Researcher: This site mixes nonpolar patches with lysines, arginines and a few acids, so a binder has to cover the greasy parts without leaving buried charges unpaired. The target is a DUF6883 domain-containing protein from Methylobacterium.

Target sequence: MLPYISWPAGFDIAPLKVTGYLLNVQGRSPGKAQWWIGQGFSVSNPDELIDALFGHTSAMNFQGISIPQPYWGHALIFEGPIRTPNGPTPFVRTVWQVDYGTPMGMAGIAKMVTAHRI

Starting minibinder: MSEHQREVNAFFDRLYGELMPAFEDGYYESKREIVESGKARGLSDAEIEALLDKLFDQWADAFQDAVDALIEARDELKRQ

Structure prediction before any mutation:
Amino acid sequence: MLPYISWPAGFDIAPLKVTGYLLNVQGRSPGKAQWWIGQGFSVSNPDELIDALFGHTSAMNFQGISIPQPYWGHALIFEGPIRTPNGPTPFVRTVWQVDYGTPMGMAGIAKMVTAHRI
Amino acid sequence: MSEHQREVNAFFDRLYGELMPAFEDGYYESKREIVESGKARGLSDAEIEALLDKLFDQWADAFQDAVDALIEARDELKRQ
């Protein structure tokens, strides 16, 4: 019997994911950072990218879930336009992980795994 | 969009579709191993949670690196 999978209680983005990777041209993925900066985002105002990533988690952009074996969690996949400071709304994919295994066992917080152009 | 670009996009969409399940399988197996080993070793719930937080960060970075390499290769091939 497949488990019931519900919408997460919330979405979370680690601040270092934004400032240390997505907007960090000195990091391991400078091409990705250059792309995000090219959309008008800046490490000096990381909340713009954070807000855009939260806005990307809409039902309209929801593509589906990855249901694992064993059932230790699941991923949510969103694909669609993302708002940018420069105005265009390019298509991106965002991937979010919900982990089970806390004693509470409730619908958990979805943590951002990655965000990239498609 | 040209026929070449469409074919390249389709090919890399298929590669992405194989990449993601493979990374997730590895993540969940590692998660299981940390929980089971931690309990067998008598680690507290807080200690296990800290190990799982580190696992998530390392896995997310590795997955993101793999995806970035895939996207760069796709975009280079589309220019040819």

Modeller: The binder meets that surface with two helices. All the structures and binding effects we discuss are computed, not measured. Each round mutates the incumbent, the best design so far, and is compared with it.

Researcher: What does F56M+D68E do, both in helix 2?

Modeller: Predicted affinity is much lower, and no reliable complex emerges. Binder Phe56 rests on target Gln97, Lys111 and Val113, while binder Asp68 hydrogen-bonds to target Ser29 and forms a salt bridge with target Lys32. Losing the ring or lengthening the acid could each spoil the fit.

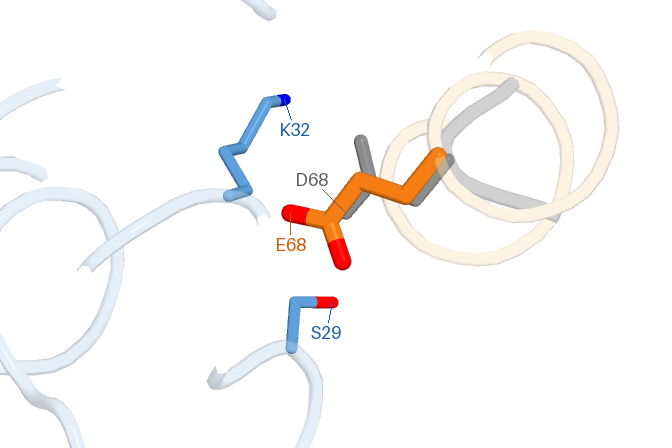
D68E overlaid on the earlier pose near target Ser29 and Lys32, with the old side chain gray, the new one orange and target residues blue. In every panel, a dashed line is a polar contact in that particular model; some don't hold up in repeat predictions, and the text doesn't count them.

Researcher: And I71V+D75A, further along that helix?

Modeller: It is predicted to impair binding. Binder Ile71 touches target His116 and Arg117, but the shorter valine reaches only the histidine. Alanine also gives up binder Asp75's salt bridge to that arginine, so both mutations loosen contact with the same residue.

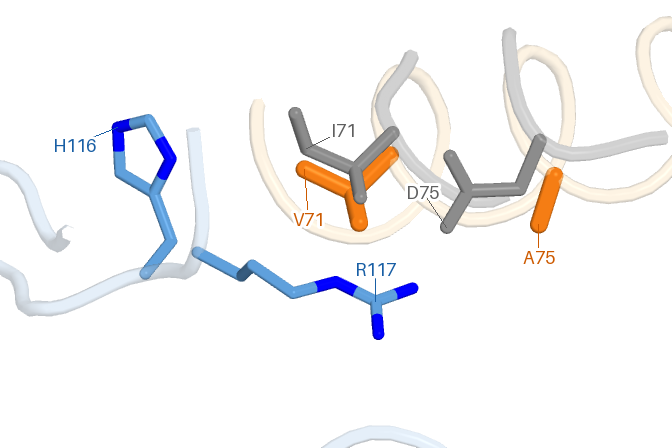
I71V+D75A beside target His116 and Arg117.

Researcher: What about E24A+D61G, one in each helix?

Modeller: Predicted affinity is essentially unchanged, so the starting design stays. Binder Glu24 only grazes target Ser66 and Ala75, and alanine makes no lasting contact. Position 61 trades a brush with target Lys17 for one with target Arg28. Neither acid seems to contribute much here.

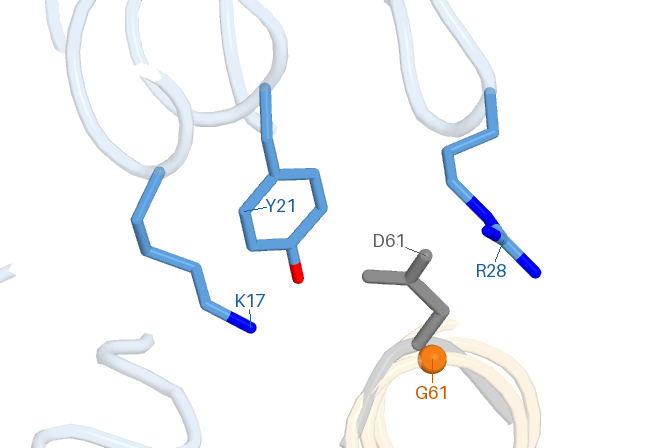
D61G with target Lys17, Tyr21 and Arg28.

Researcher: How does Y27F+I71W fare?

Modeller: It is far inferior by the computed score, with no dependable pose. Binder Tyr27, in helix 1, lies against target Gln97 and Asp99 and hydrogen-bonds to the latter, which phenylalanine cannot do. Tryptophan might also crowd target His116 and Arg117.

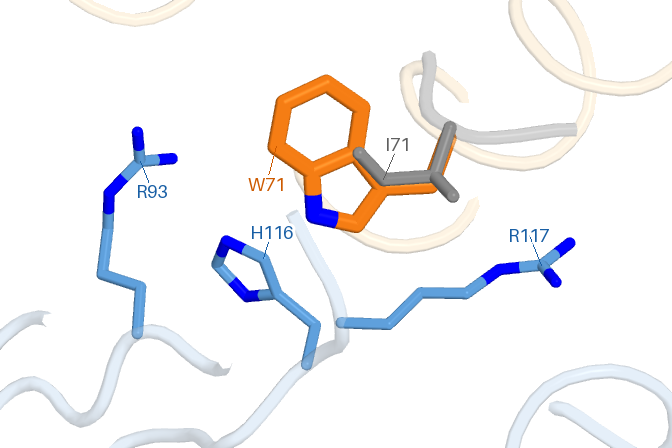
I71W with target Arg93, His116 and Arg117.

Researcher: What happens with Y16W+Y28A, both in helix 1?

Modeller: The prediction is about level, and neither is kept. Binder Tyr16 touches target Arg93, whereas tryptophan also covers target Ile77, Val95 and His116. Alanine at 28 still meets target Trp72 but loses the tyrosine's contact with target Gly73 and its hydrogen bond to target Gln97. Gains may offset losses, or both may matter little.

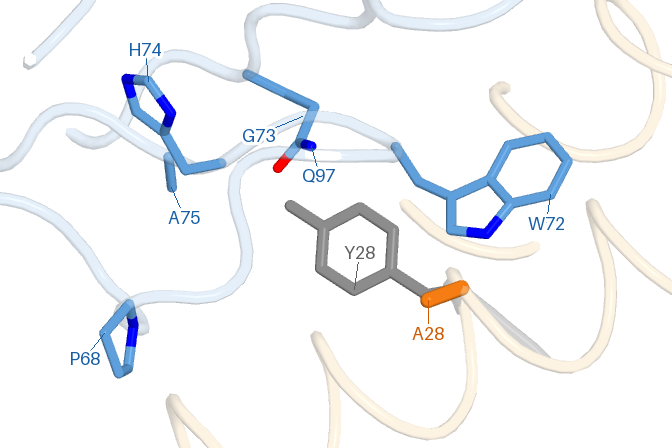
Y28A among target Pro68, Trp72, Gly73, His74 and Gln97.

Researcher: And Y27W+D61I?

Modeller: That pair is predicted to impair binding severely, leaving the placement uncertain. Tryptophan is bulkier than binder Tyr27 and lacks its hydroxyl for target Asp99. Since binder Asp61 hardly touches the target, I suspect position 27 more.

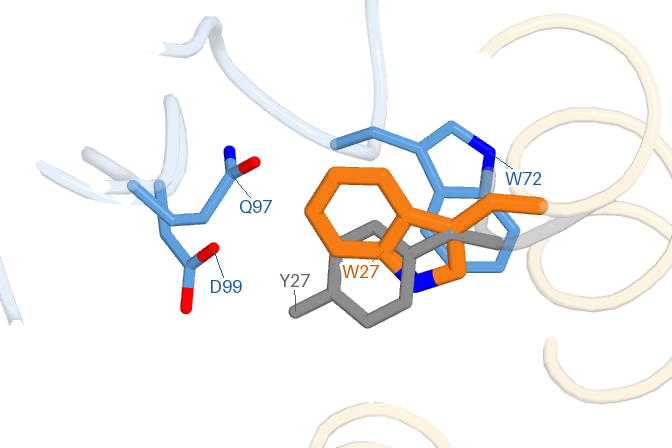
Y27W beside target Trp72, Gln97 and Asp99.

Researcher: What comes of Y27N+R32L?

Modeller: Predicted affinity drops steeply, and there is no trustworthy pose. Asparagine can donate hydrogen bonds, but is probably too short to stand in for the tyrosine at target Asp99. Leucine also replaces binder Arg32, which lies against target Trp72, so the cause is unresolved.

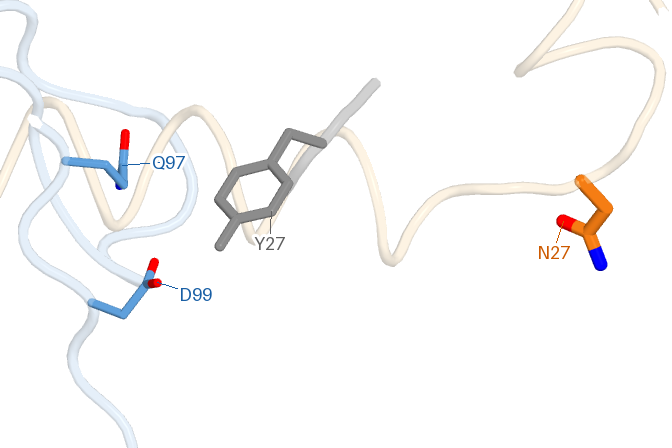
Y27N overlaid on the earlier pose near target Gln97 and Asp99.

Researcher: How about Q64K+D68S in helix 2?

Modeller: By the score it is greatly inferior, without a convincing modelled complex. Binder Gln64 hydrogen-bonds to target Lys17 and touches target Thr114. Lysine would bring like charges together there, while serine at 68 removes the partner of target Lys32. Both plausibly suit this basic patch poorly.

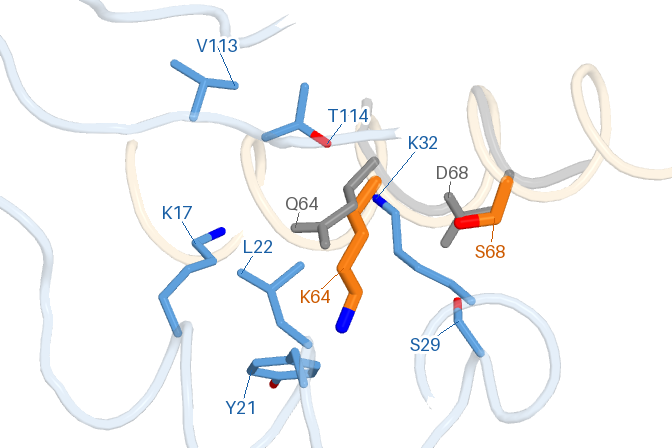
Q64K+D68S overlaid on the earlier pose near target Lys17, Tyr21, Ser29, Lys32 and Thr114.

Researcher: What does Y27F+D53T give?

Modeller: Much lower predicted affinity, and no settled pose. Binder Asp53 in helix 2 only skims target Lys111, which points toward the missing tyrosine hydroxyl and its bond to target Asp99. That remains an inference, because Y27F never appears alone.

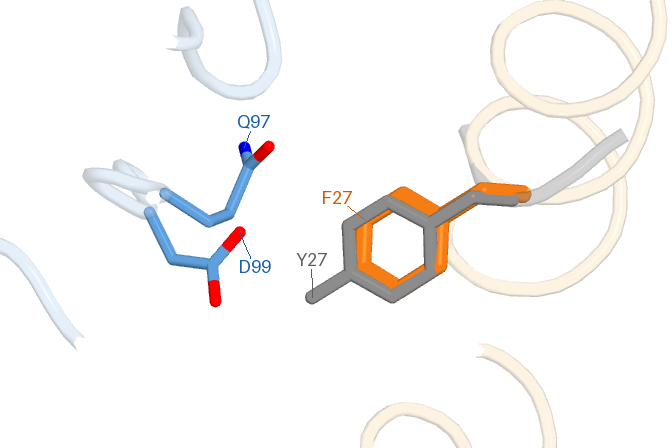
Y27F overlaid on the earlier pose beside target Gln97 and Asp99.

Researcher: And A60F+D65G in helix 2?

Modeller: Binding is predicted to be heavily impaired, with no reliable placement. Binder Ala60 sits against target Val113, where a phenyl ring may not fit. Glycine removes binder Asp65's salt bridge to target Arg28 and tends to destabilize helices.

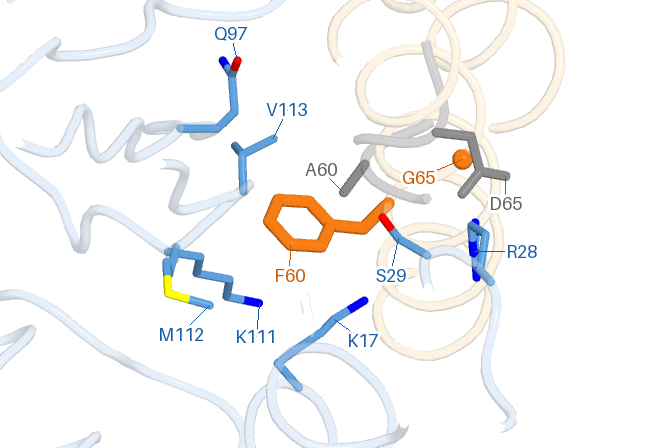
A60F+D65G with target Lys17, Arg28, Lys111 and Val113.

Researcher: What is the result for Y16M+Y27E?

Modeller: It is far inferior by the computed score, and its pose is unresolved. Glutamate at 27 would face target Asp99 with a like charge where there was a hydrogen bond. Methionine also removes the binder's ring beside target Arg93.

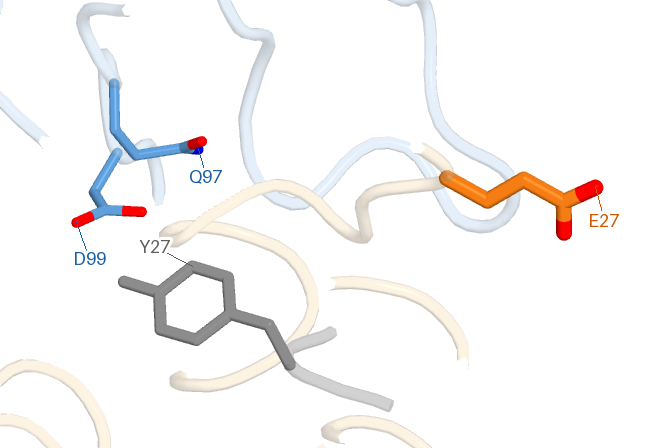
Y27E overlaid on the earlier pose near target Gln97 and Asp99.

Researcher: How does R32V+D75E compare?

Modeller: Predicted affinity is sharply lower. Binder Val32 still touches target Trp72, though it cannot offer the indole a cation as arginine can. Binder Glu75 scarcely reaches target Arg117, so that salt bridge goes, along with binder Ile71's contact there. Preserving the charge does not preserve the interaction.

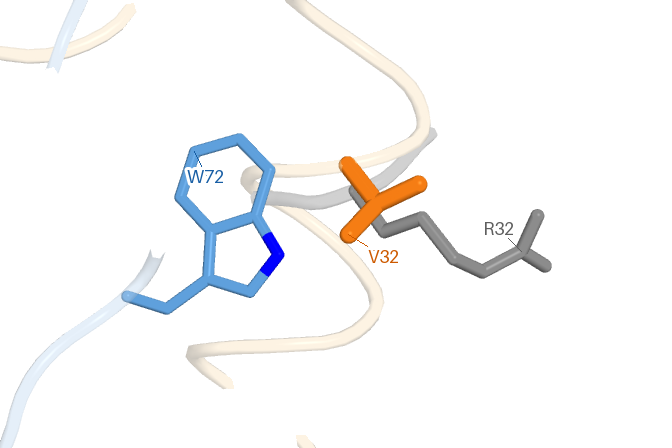
R32V beside target Trp72.

Researcher: What about D13E+D65T, one in each helix?

Modeller: It is predicted to improve binding and becomes the incumbent. Binder Asp13 has no lasting target contact, but the longer glutamate forms a salt bridge with target Arg93, despite approaching target Glu79. Threonine at 65 surrenders the bridge to target Arg28. The new bridge is a plausible source of the gain, though the mutations are not separated.

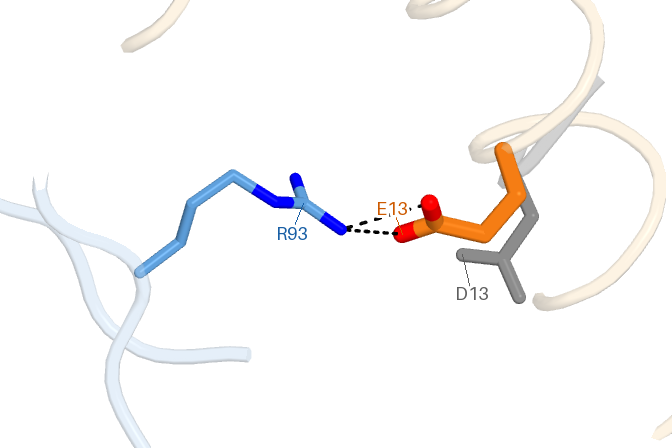
D13E beside target Arg93.

Researcher: On that design, what does Y16F+E72K do?

Modeller: Predicted affinity falls a long way, and no credible pose remains. In the incumbent, binder Glu72 in helix 2 pairs with target Arg117, so lysine would turn attraction into repulsion. Binder Tyr16 also loses its hydroxyl near target Arg93, which may contribute.

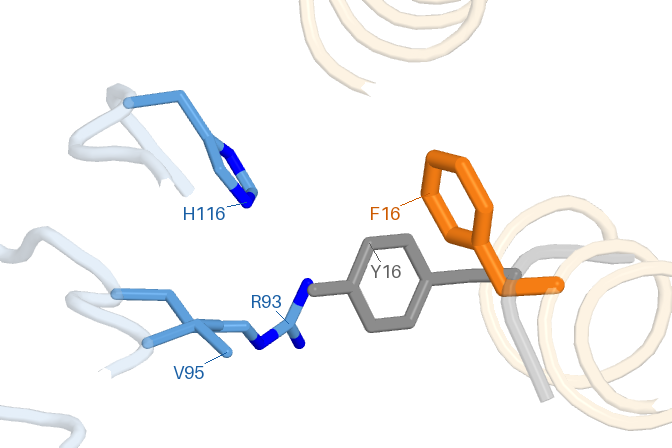
Y16F overlaid on the earlier pose near target Arg93, Val95 and His116.

Researcher: And M20R+Y28F in helix 1?

Modeller: The variant is inferior by the computed score. Arginine still touches target Ile77, as binder Met20 does, but brings charge to a nonpolar spot. Phenylalanine stays against the target's Trp72 loop while losing binder Tyr28's hydrogen bonds to target Gln97 and the backbone of target Gly73 and His74. Either could cost something.

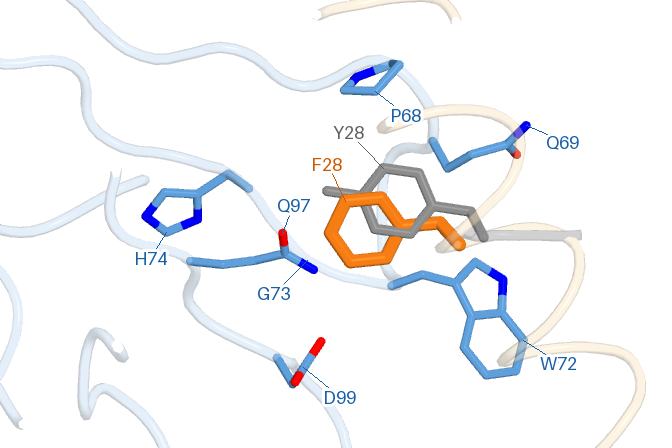
Y28F among target Pro68, Gln69, Trp72, Gly73, His74 and Gln97.

Researcher: What happens with F56M+D68S?

Modeller: It is predicted to impair binding greatly, with no dependable complex. The binder loses both its ring against target Val113 and its charge beside target Lys32. Each mutation has already appeared in a poorly ranked pair, so I cannot divide the blame.

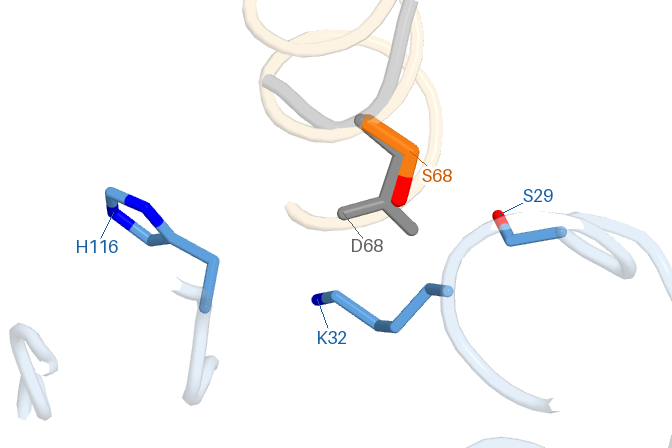
D68S overlaid on the earlier pose near target Ser29, Lys32 and His116.

Researcher: How does F56L+R74K do?

Modeller: Predicted affinity is far lower, and the pose is uncertain. Lysine keeps binder Arg74's positive charge near target Arg117, so little should change there. More likely, leucine cannot match a flat ring across target Gln97, Lys111 and Val113, which would fit the methionine results too.

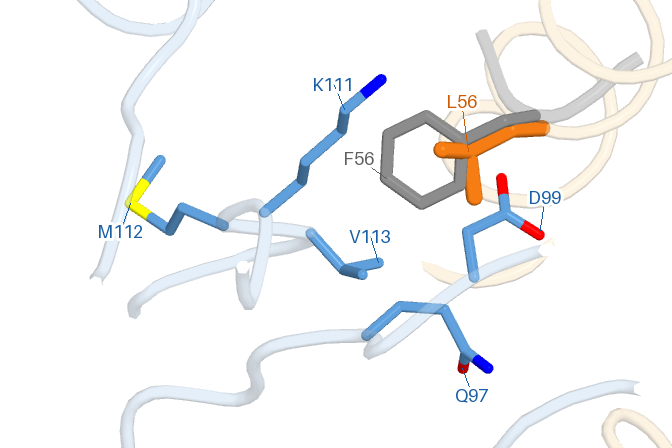
F56L with target Gln97, Asp99, Lys111, Met112 and Val113.

Researcher: And Y28A+Q64S?

Modeller: This pair is superior by the computed score and is carried forward. Binder Ala28 gives up the tyrosine's hydrogen bonds and settles against target Pro68 and Pro70. Binder Ser64 exchanges a bond to target Lys17 for one to target Arg28, and touches target Tyr21 and Thr114. Binder Asp25 gains a bond to target Gln69's backbone, while binder Met20 shifts from target Ile77 to Ser66 and Val95. Smaller side chains may let the helices reseat, but Y28A made no net difference alongside Y16W, so neither mutation earns sole credit.

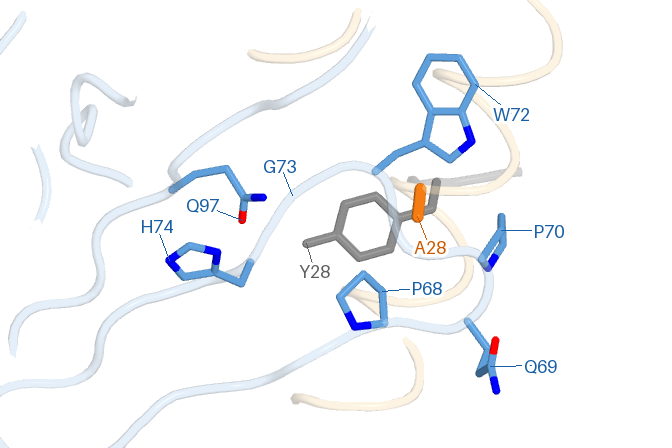
Y28A among target Pro68, Gln69, Pro70, Trp72 and Gln97.

Researcher: What does Y27N+D68Y give?

Modeller: Much lower predicted affinity, without a reliable pose. Binder Asp68 now hydrogen-bonds to target Tyr21 and Ser29 besides pairing with target Lys32, and a bulky neutral ring is unlikely to reproduce that. Asparagine again removes the binder's tyrosine from beside target Asp99.

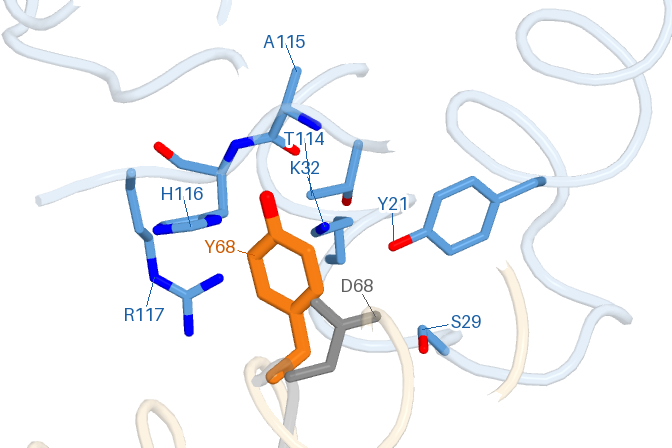
D68Y overlaid on the earlier pose near target Tyr21, Ser29, Lys32 and His116.

Researcher: Which design is best overall?

Modeller: The one carrying D13E+Y28A+Q64S+D65T. It is far superior to the start by the computed score, and its interface is predicted with confidence.

Final sequence: MSEHQREVNAFFERLYGELMPAFEDGYAESKREIVESGKARGLSDAEIEALLDKLFDQWADAFSTAVDALIEARDELKRQ

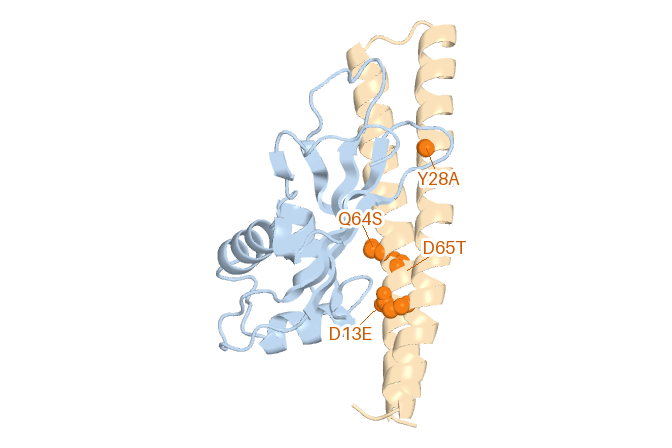
The whole final complex, with the target pale blue, the binder pale orange and side chains that differ from the start as orange spheres.

Researcher: So what does this target want from a binder?

Modeller: The predictions favor a nonpolar center with well-placed polar partners around it, although paired mutations make each assignment tentative. In the binder's helix 2, Phe56, Trp59, Ala60 and Phe63 cover target Val113, with an aromatic ring preferred at 56 and a small residue at 60. In helix 1, they favor Tyr27 for its reach and hydroxyl toward target Asp99, with binder Lys31 and Arg32 against target Trp72.

The target's basic residues call for acids of the right length: binder Glu13 for target Arg93, binder Asp68 for target Lys32, and binder Glu72 and Asp75 for target Arg117, which binder Ile71 also touches. Small side chains at binder positions 28 and 64 do well together.

The predictions argue against replacing binder Tyr27, Phe56 or Asp68, adding bulk at 60 or 71, and putting positive charge at 20, 64 or 72. Even substitutions that look conservative need to preserve the reach and shape that each contact depends on.